The target is a YhcG N-terminal domain-containing protein from Acidimicrobiia.

Target sequence: MNSHDYELLLASLKSRIVGAHQNATLAVNAEMIALYLHMGTEILLRQKRNGWGSKVVARLSADLQSIFPGIKGFSVSNLKYMKSFAEKCPDGQIGQQAADQLPWFHIVVLITKVRSTEHREWYARETLANGWSRAILEDKIKTEFRSRVGTAVSNFGDVAVRGGRRNRGVSTCTSITRTVRSTASNNSSN

Starting binder: MSEEELDKLAREIVKNNPHASLDALMYIADRKLDAYFIENDDDLETVRKYSKRMRKKLKKFMKQ

This is the structural model for those sequences.
Amino acid sequence: MNSHDYELLLASLKSRIVGAHQNATLAVNAEMIALYLHMGTEILLRQKRNGWGSKVVARLSADLQSIFPGIKGFSVSNLKYMKSFAEKCPDGQIGQQAADQLPWFHIVVLITKVRSTEHREWYARETLANGWSRAILEDKIKTEFRSRVGTAVSNFGDVAVRGGRRNRGVSTCTSITRTVRSTASNNSSN
Amino acid sequence: MSEEELDKLAREIVKNNPHASLDALMYIADRKLDAYFIENDDDLETVRKYSKRMRKKLKKFMKQ
């Protein structure tokens, strides 16, 4: 038995262990998102029925932290995010995407920075398809990437209304894609 | 989260994903940082600050 066979086994086991750990992390994320939807729904309903205001949310935050000192996530800010999540995504969906497939602070960006339900669905879908970090997702929203992608397609296919002579040979989609990749690798290595 | 904890997390992410792009590493990092921020009651602005620091560390350790 040589050490080469042992090293191959060790590498294989390491790969399997890492994969199993990542899957467990994803499952924990989904449970936390489900909990947050439930908590947000309860807060939202009581705000509507019982006139709960910011003082009551602050008290709830303090009480939950006192009751569950080993469990985090009950800050006033996070409770407000949970309420907004329930208001905007009452079924736990962002369009056809289950929200629990996104990291929590990706969801927070979508519900706080994107007012349009249609736009929120688009950005959620693109985030999952492209594996965007939260920072990239925020940048795409800030620079209105959705509008520029749609506009670029419209400019190539339907430009008669716009006069058609502005940058006809250059697509903002192409520039945006190249710019994002260039910016992400500006210190350039991999 | 301390700089030492961020360093340890960044090294682990790079070590476990040796061929991933920086963008892919940042997506992985976001999931791990979310767990930390949930544990410590941080808000979105604090998350942004840690994400910037994490990005710099990932770039650094990818070159090592």

Every structure and binding outcome described here is a computational prediction, not a measurement.

## Mutant 1: D30N and D41N

The starting binder is the first reference. What happens when its Asp30, in helix 2, and Asp41, in the following loop, both become asparagine?

Result: Predicted affinity falls. In the reference, Asp30 lies against the target's His106 and Ser133 and hydrogen-bonds to its Arg134 backbone, while Asp41 bonds to the backbone of target Gly73 and Phe74. The mutant has no reliable pose. Neutral amides may be poorer partners for these backbone groups than carboxylates, but the two mutations cannot be separated.

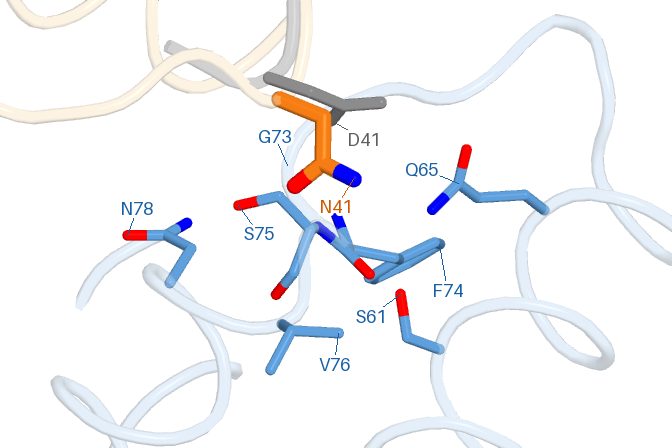
D41N overlaid on the reference pose near target Gly73, Phe74 and Ser75, with the old side chain gray, the new one orange and target residues blue. These views use one predicted model apiece and draw its polar contacts as dashes; the text goes by what most predictions agree on, which may be fewer bonds.

## Mutant 2: R31L and D34I

How does the binder fare when two charged residues in helix 2 become aliphatic?

Result: It ranks worse. Binder Arg31 rests against target Leu26 and Pro103 and hydrogen-bonds to the backbone of target Gln101. Binder Asp34 bonds to the backbone of target Trp104 and Phe105. An isoleucine side chain cannot make those bonds, which is a plausible cost, although the mutant's placement is uncertain and either mutation could be responsible.

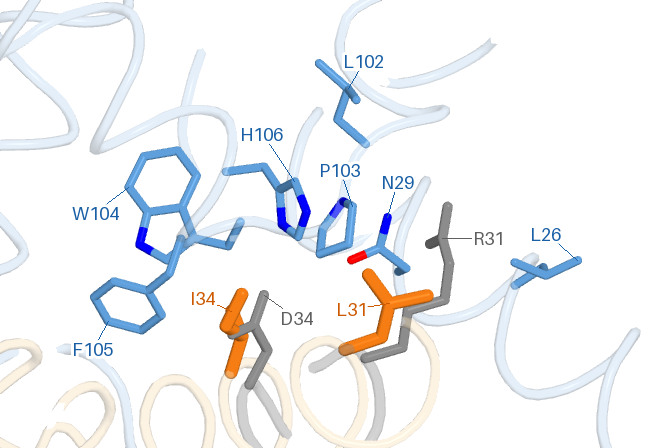
R31L and D34I overlaid on the reference pose, with target Leu26, Pro103, Trp104 and Phe105.

## Mutant 3: D41Y and R48E

What comes of a tyrosine in the binder's loop and a charge reversal in helix 3?

Result: Predicted affinity is about the same, and the reference stays. Binder Arg48 forms a salt bridge with target Glu138 but sits near the target's positive Lys113 and Arg134. Glu48 instead pairs with Lys113 and sits near the negative Glu138, so it may simply exchange one compromise for another. Binder Tyr41 loses the aspartate's backbone bonds and only grazes target Phe105, while a shift in pose lets binder Asp42 hydrogen-bond to target Ser75.

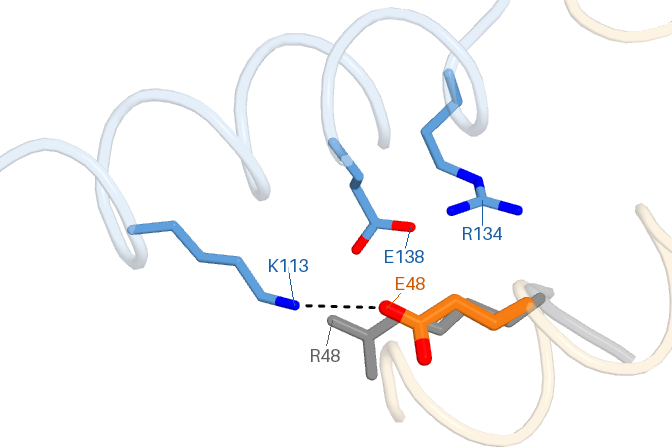
R48E beside target Lys113, Arg134 and Glu138.

## Mutant 4: D41G and L44Y

What if loop position 41 loses its side chain and position 44, in helix 3, gains a ring?

Result: The ranking hardly moves. Where binder Leu44 touches target Val109, Tyr44 also reaches the target's Tyr81, Phe105 and Val108 and hydrogen-bonds to its Glu138. The pose shifts, and binder Asp30 and Asp34 gain salt bridges to target Arg134. Binder Gly41, however, makes no lasting contact, so gains and losses may cancel. Neither mutation is kept.

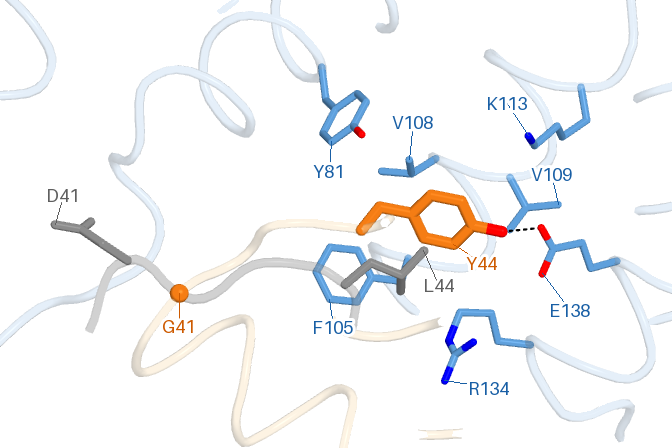
L44Y and D41G with target Tyr81, Phe105, Val108, Val109 and Glu138.

## Mutant 5: D30T

What does threonine do in place of the binder's Asp30 in helix 2?

Result: This mutation is predicted to diminish binding. No dependable pose emerges to compare with the aspartate's fit against target His106, Ser133 and Arg134. Threonine is neutral and branches close to the main chain, so it probably reproduces the hydrogen bond to the Arg134 backbone poorly.

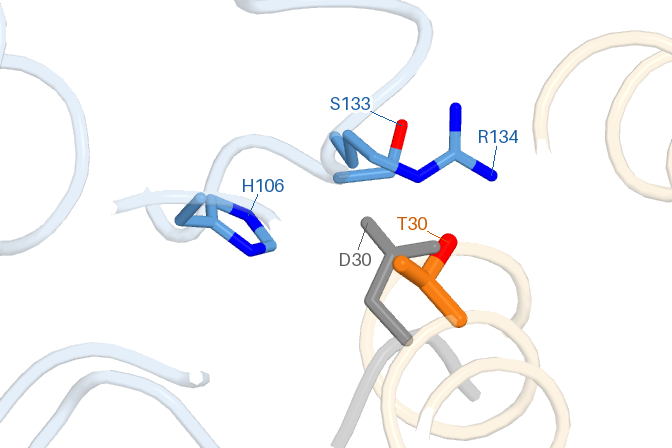
D30T beside target His106, Ser133 and Arg134.

## Mutant 6: D30H and L44Q

How do histidine in helix 2 and glutamine in helix 3 compare with the reference?

Result: The pair ranks worse. With the mutant's position unresolved, any explanation is tentative. A histidine ring may not fit where binder Asp30 meets the target's backbone, and glutamine puts a polar group where binder Leu44 meets the target's nonpolar Val109.

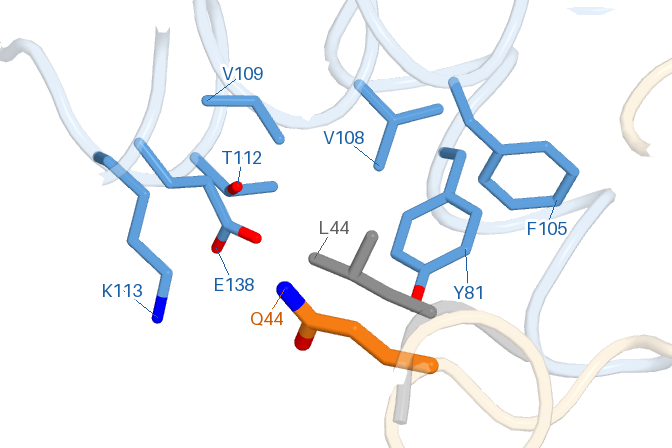
L44Q overlaid on the reference pose, near target Phe105, Val108 and Val109.

## Mutant 7: V14I

Does one extra carbon on a side chain in helix 1 make a difference?

Result: Predicted affinity is essentially unchanged, and the mutation is not kept. Binder Val14 has no stable contact with the target, which fits a neutral outcome. The mutant's pose is nevertheless uncertain, so contacts can say little more.

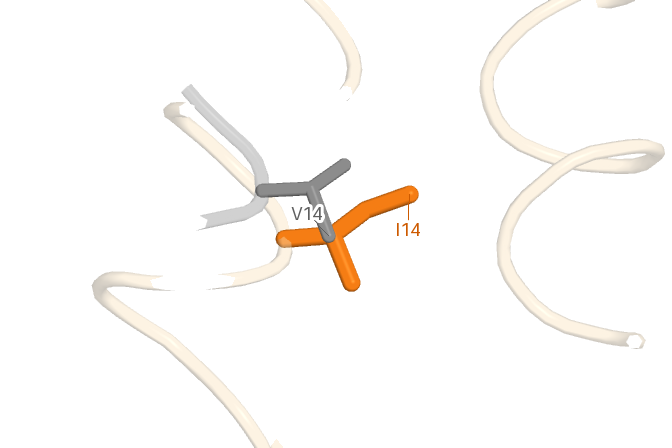
V14I, with no target residue near enough to be drawn.

## Mutant 8: D30S

What happens with a small, unbranched serine at position 30 of helix 2?

Result: Predicted affinity falls, and the mutant cannot be placed with confidence. Since serine and threonine each lower the ranking alone, branching is unlikely to be the whole explanation. Every replacement tried here removes the carboxylate, suggesting that its charge and geometry suit the backbone of target Arg134.

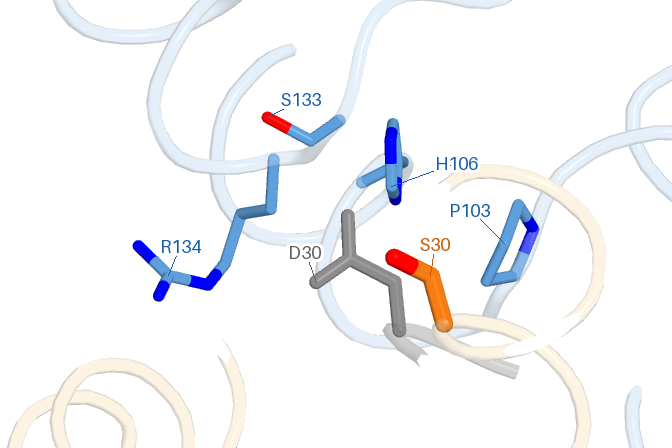
D30S with target Pro103, His106, Ser133 and Arg134.

## Mutant 9: D34F and K59R

What follows from an aromatic ring in helix 2 and a conservative swap in helix 3?

Result: The mutant ranks worse and lacks a well-defined pose. Binder Lys59 makes no consistent target contact, so suspicion falls on position 34, though it is not tested alone. Despite the aromatic neighbors, target Trp104 and Phe105, the hydrogen bonds here go to their backbone, and a phenyl ring cannot replace them.

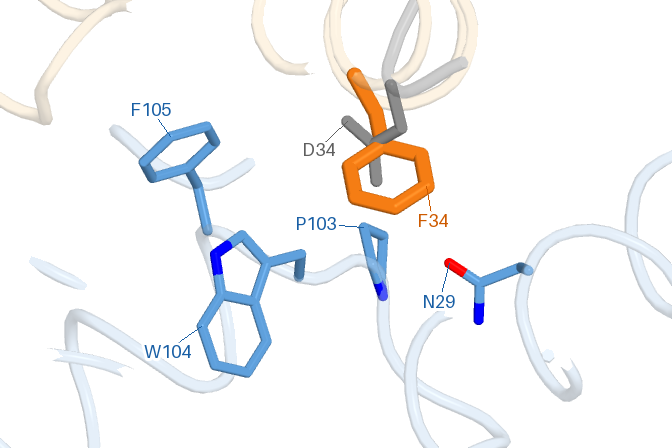
D34F near target Asn29, Pro103, Trp104 and Phe105.

## Mutant 10: R31Y and E39A

How does the binder respond when Arg31 becomes tyrosine and Glu39 becomes alanine, both in helix 2?

Result: Predicted affinity rises sharply, and this mutant becomes the reference. Tyr31 keeps the arginine's contacts with target Leu26, Pro103 and the Gln101 backbone, and adds target Asn29. A rigid ring with a hydroxyl may suit this site by covering nonpolar surface while still hydrogen-bonding. Ala39 only brushes target Lys72, which the glutamate lay against. The pose also shifts, and binder Asp42 bonds to target Ser75. The gain belongs to the pair, and both mutations are carried forward.

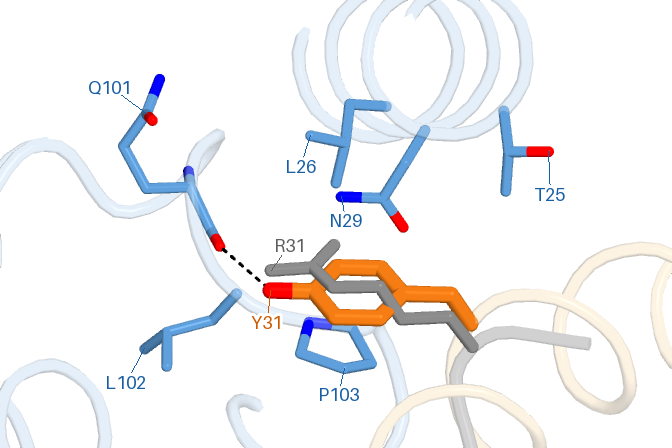
R31Y among target Leu26, Asn29, Gln101 and Pro103.

## Mutant 11: A20H and R48H

What do histidines do in the loop after helix 1 and at position 48 of helix 3?

Result: They are predicted to diminish binding. Binder His20 just skims target Ser182, and His48 replaces the salt bridge to target Glu138 with a hydrogen bond. The shifted pose adds contacts, including a salt bridge from binder Asp30 to target Arg134, but breaks the bond from binder Asp42 to target Ser75. The losses may outweigh the additions.

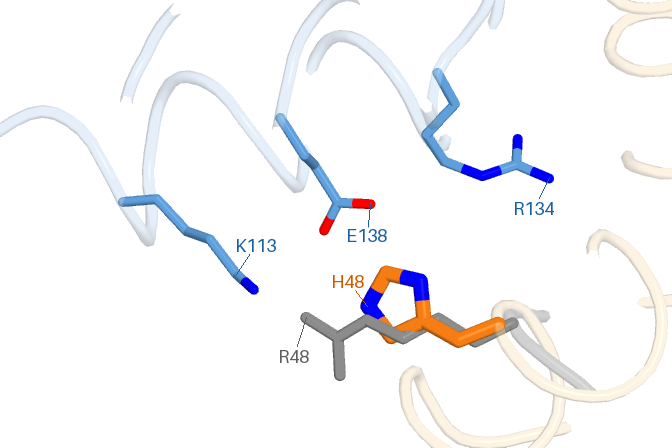
R48H beside target Lys113, Arg134 and Glu138.

## Mutant 12: Y27Q and I38W

What if helix 2 gives up a ring at position 27 and acquires one at position 38?

Result: This combination ranks worse. Binder Tyr27 lies against target Gly131 and Trp132, whereas Gln27 retains only Gly131. Binder Trp38 preserves a backbone bond to target Gly73, reaches the target's Met32, Tyr36 and Ile71, and hydrogen-bonds to that tyrosine. Losing the ring at 27 may cost more than these contacts supply, or the bulky tryptophan may carry its own penalty.

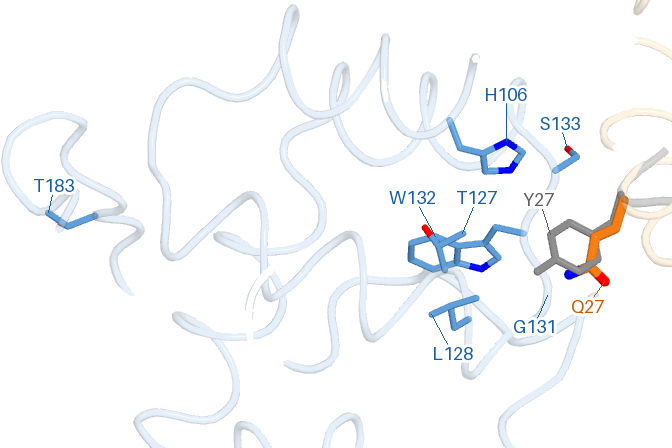
Y27Q near target His106, Gly131 and Trp132.

## Mutant 13: Y31E and D34E

How does helix 2 fare with glutamate at both positions 31 and 34?

Result: Predicted affinity falls steeply, and no trustworthy pose remains. Binder Glu31 offers a charge where a ring covered target Leu26 and Pro103. Binder Glu34 keeps the aspartate's charge, but its extra carbon may misalign the bonds to the backbone of target Trp104 and Phe105. Either or both could explain the drop.

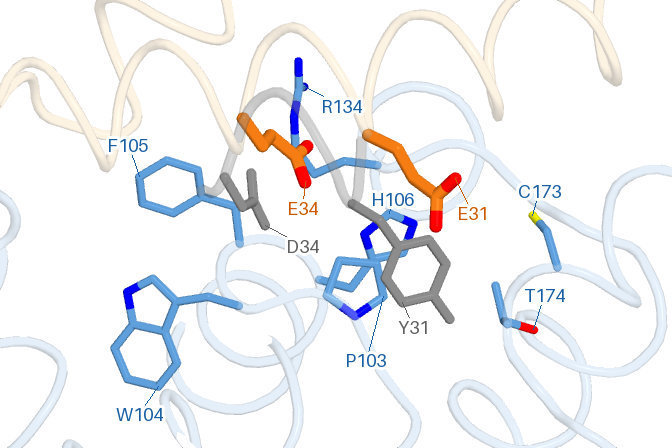
Y31E and D34E with target Pro103, Trp104, Phe105 and His106.

## Mutant 14: A20R and D34I

What is the effect of arginine in the loop after helix 1, together with isoleucine in helix 2?

Result: The mutant ranks far worse, and its placement is unclear. Binder Ala20 has no regular target contact to lose, whereas Asp34 bonds to the target's backbone. Every mutant that replaces Asp34 ranks below its reference, which points to those bonds, although each also carries a second mutation.

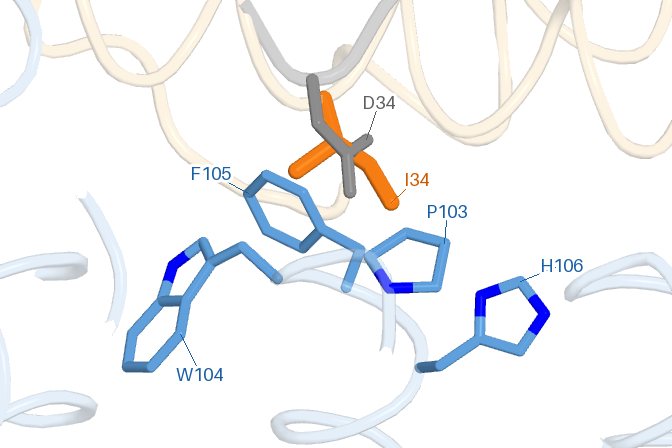
D34I overlaid on the reference pose, beside target Pro103, Trp104, Phe105 and His106.

## Mutant 15: N16E and Y27F

What happens when helix 1 gains a glutamate and Tyr27, in helix 2, loses its hydroxyl?

Result: The pair is predicted to boost binding, and both mutations join the reference. Binder Glu16 stays against target Val18 and adds a hydrogen bond to target His21. Binder Phe27 keeps target Gly131 and Trp132 and regains target Pro103 and His106, which the tyrosine touched in the starting design. The ring seems sufficient for this patch without a hydroxyl, but neither mutation can claim the gain alone.

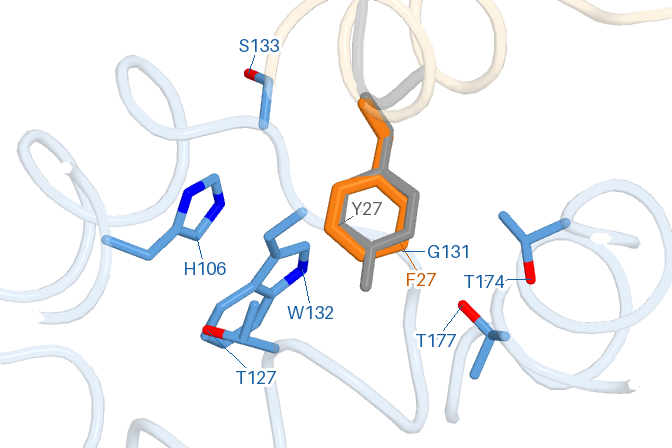
Y27F near target His106, Gly131, Trp132 and Ser133.

## Mutant 16: Y31Q and D42E

How do glutamine at position 31 of helix 2 and a longer acid in the following loop compare?

Result: Predicted affinity falls a long way. Binder Tyr31 contacts target Leu26, Asn29, Leu102 and Pro103, but Gln31 scarcely reaches Leu26 and Pro103 and loses the bond to the target's Gln101 backbone. Position 42 makes only glancing contacts with either acid. As the pose shifts, binder Phe37 meets target Phe105, but binder Glu16 and Asn17 lose their bonds to target His21 and Gln22. Removal of the ring is the likelier cause, though it is not isolated.

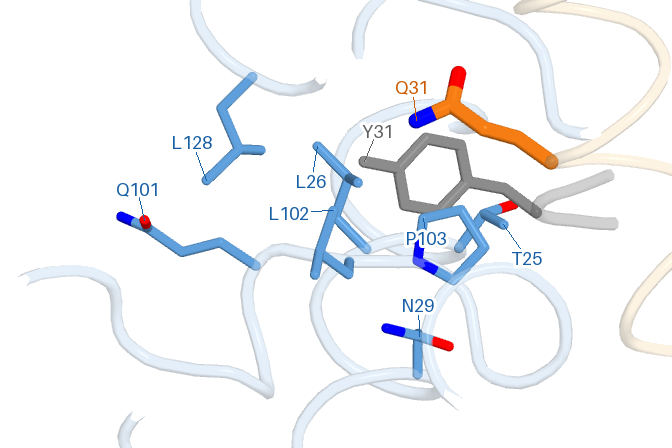
Y31Q among target Leu26, Asn29, Gln101, Leu102 and Pro103.

## Mutant 17: V47Q

What does a longer, polar side chain do in place of Val47 in helix 3?

Result: The mutant ranks better and becomes the reference. Like valine, binder Gln47 lies against target Phe105 and Arg134, but it also hydrogen-bonds to Arg134. Its methylene groups plausibly preserve the packing while its amide supplies a polar partner. The pose adjusts: binder Phe37 meets target Phe105, binder Ile38 meets target Lys72, and the backbone of binder Leu44 bonds to Arg134. Some contacts go, including those of binder Lys32 with target Thr25 and binder Leu44 with target Val109.

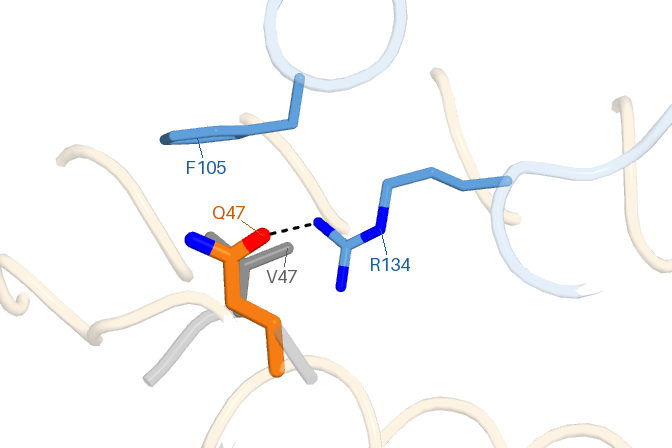
V47Q beside target Phe105 and Arg134.

## What the predictions favor

Mutant 17 is the best design overall. It carries N16E, Y27F, R31Y, E39A and V47Q, ranks far better than the start, and has a confidently predicted interface.

Final binder: MSEEELDKLAREIVKENPHASLDALMFIADYKLDAYFIANDDDLETQRKYSKRMRKKLKKFMKQ

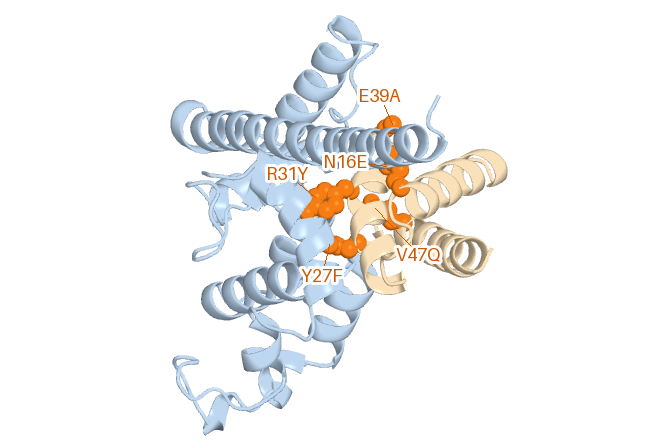
The whole final complex, with the target pale blue, the binder pale orange and side chains that differ from the start as orange spheres.

Binder helix 2 carries most of the interface. The predictions favor aspartates that hydrogen-bond to the target's backbone: binder Asp30 to target Arg134, and binder Asp34 to target Trp104 and Phe105. They also favor rings nearby, with Phe27 against the target's Pro103, His106 and Trp132, and Tyr31 against its Leu26, Asn29 and Pro103. Only position 30 among these is tested alone. Further along the helix, the nonpolar Phe37 and Ile38 cover target Phe105.

In helix 3, the predictions favor glutamine over valine at position 47, where it can both pack and hydrogen-bond with target Arg134. Binder Arg48 pairs with target Glu138, though this patch of mixed charge also appears to tolerate glutamate alongside D41Y.

The changes to avoid are replacing binder Asp30 or Asp34 and trading the rings at 27 and 31 for glutamine or, at 31, glutamate. Added bulk also deserves caution: the mutants with Trp38 or Tyr44 touch more of the target at those positions without a rise in predicted affinity.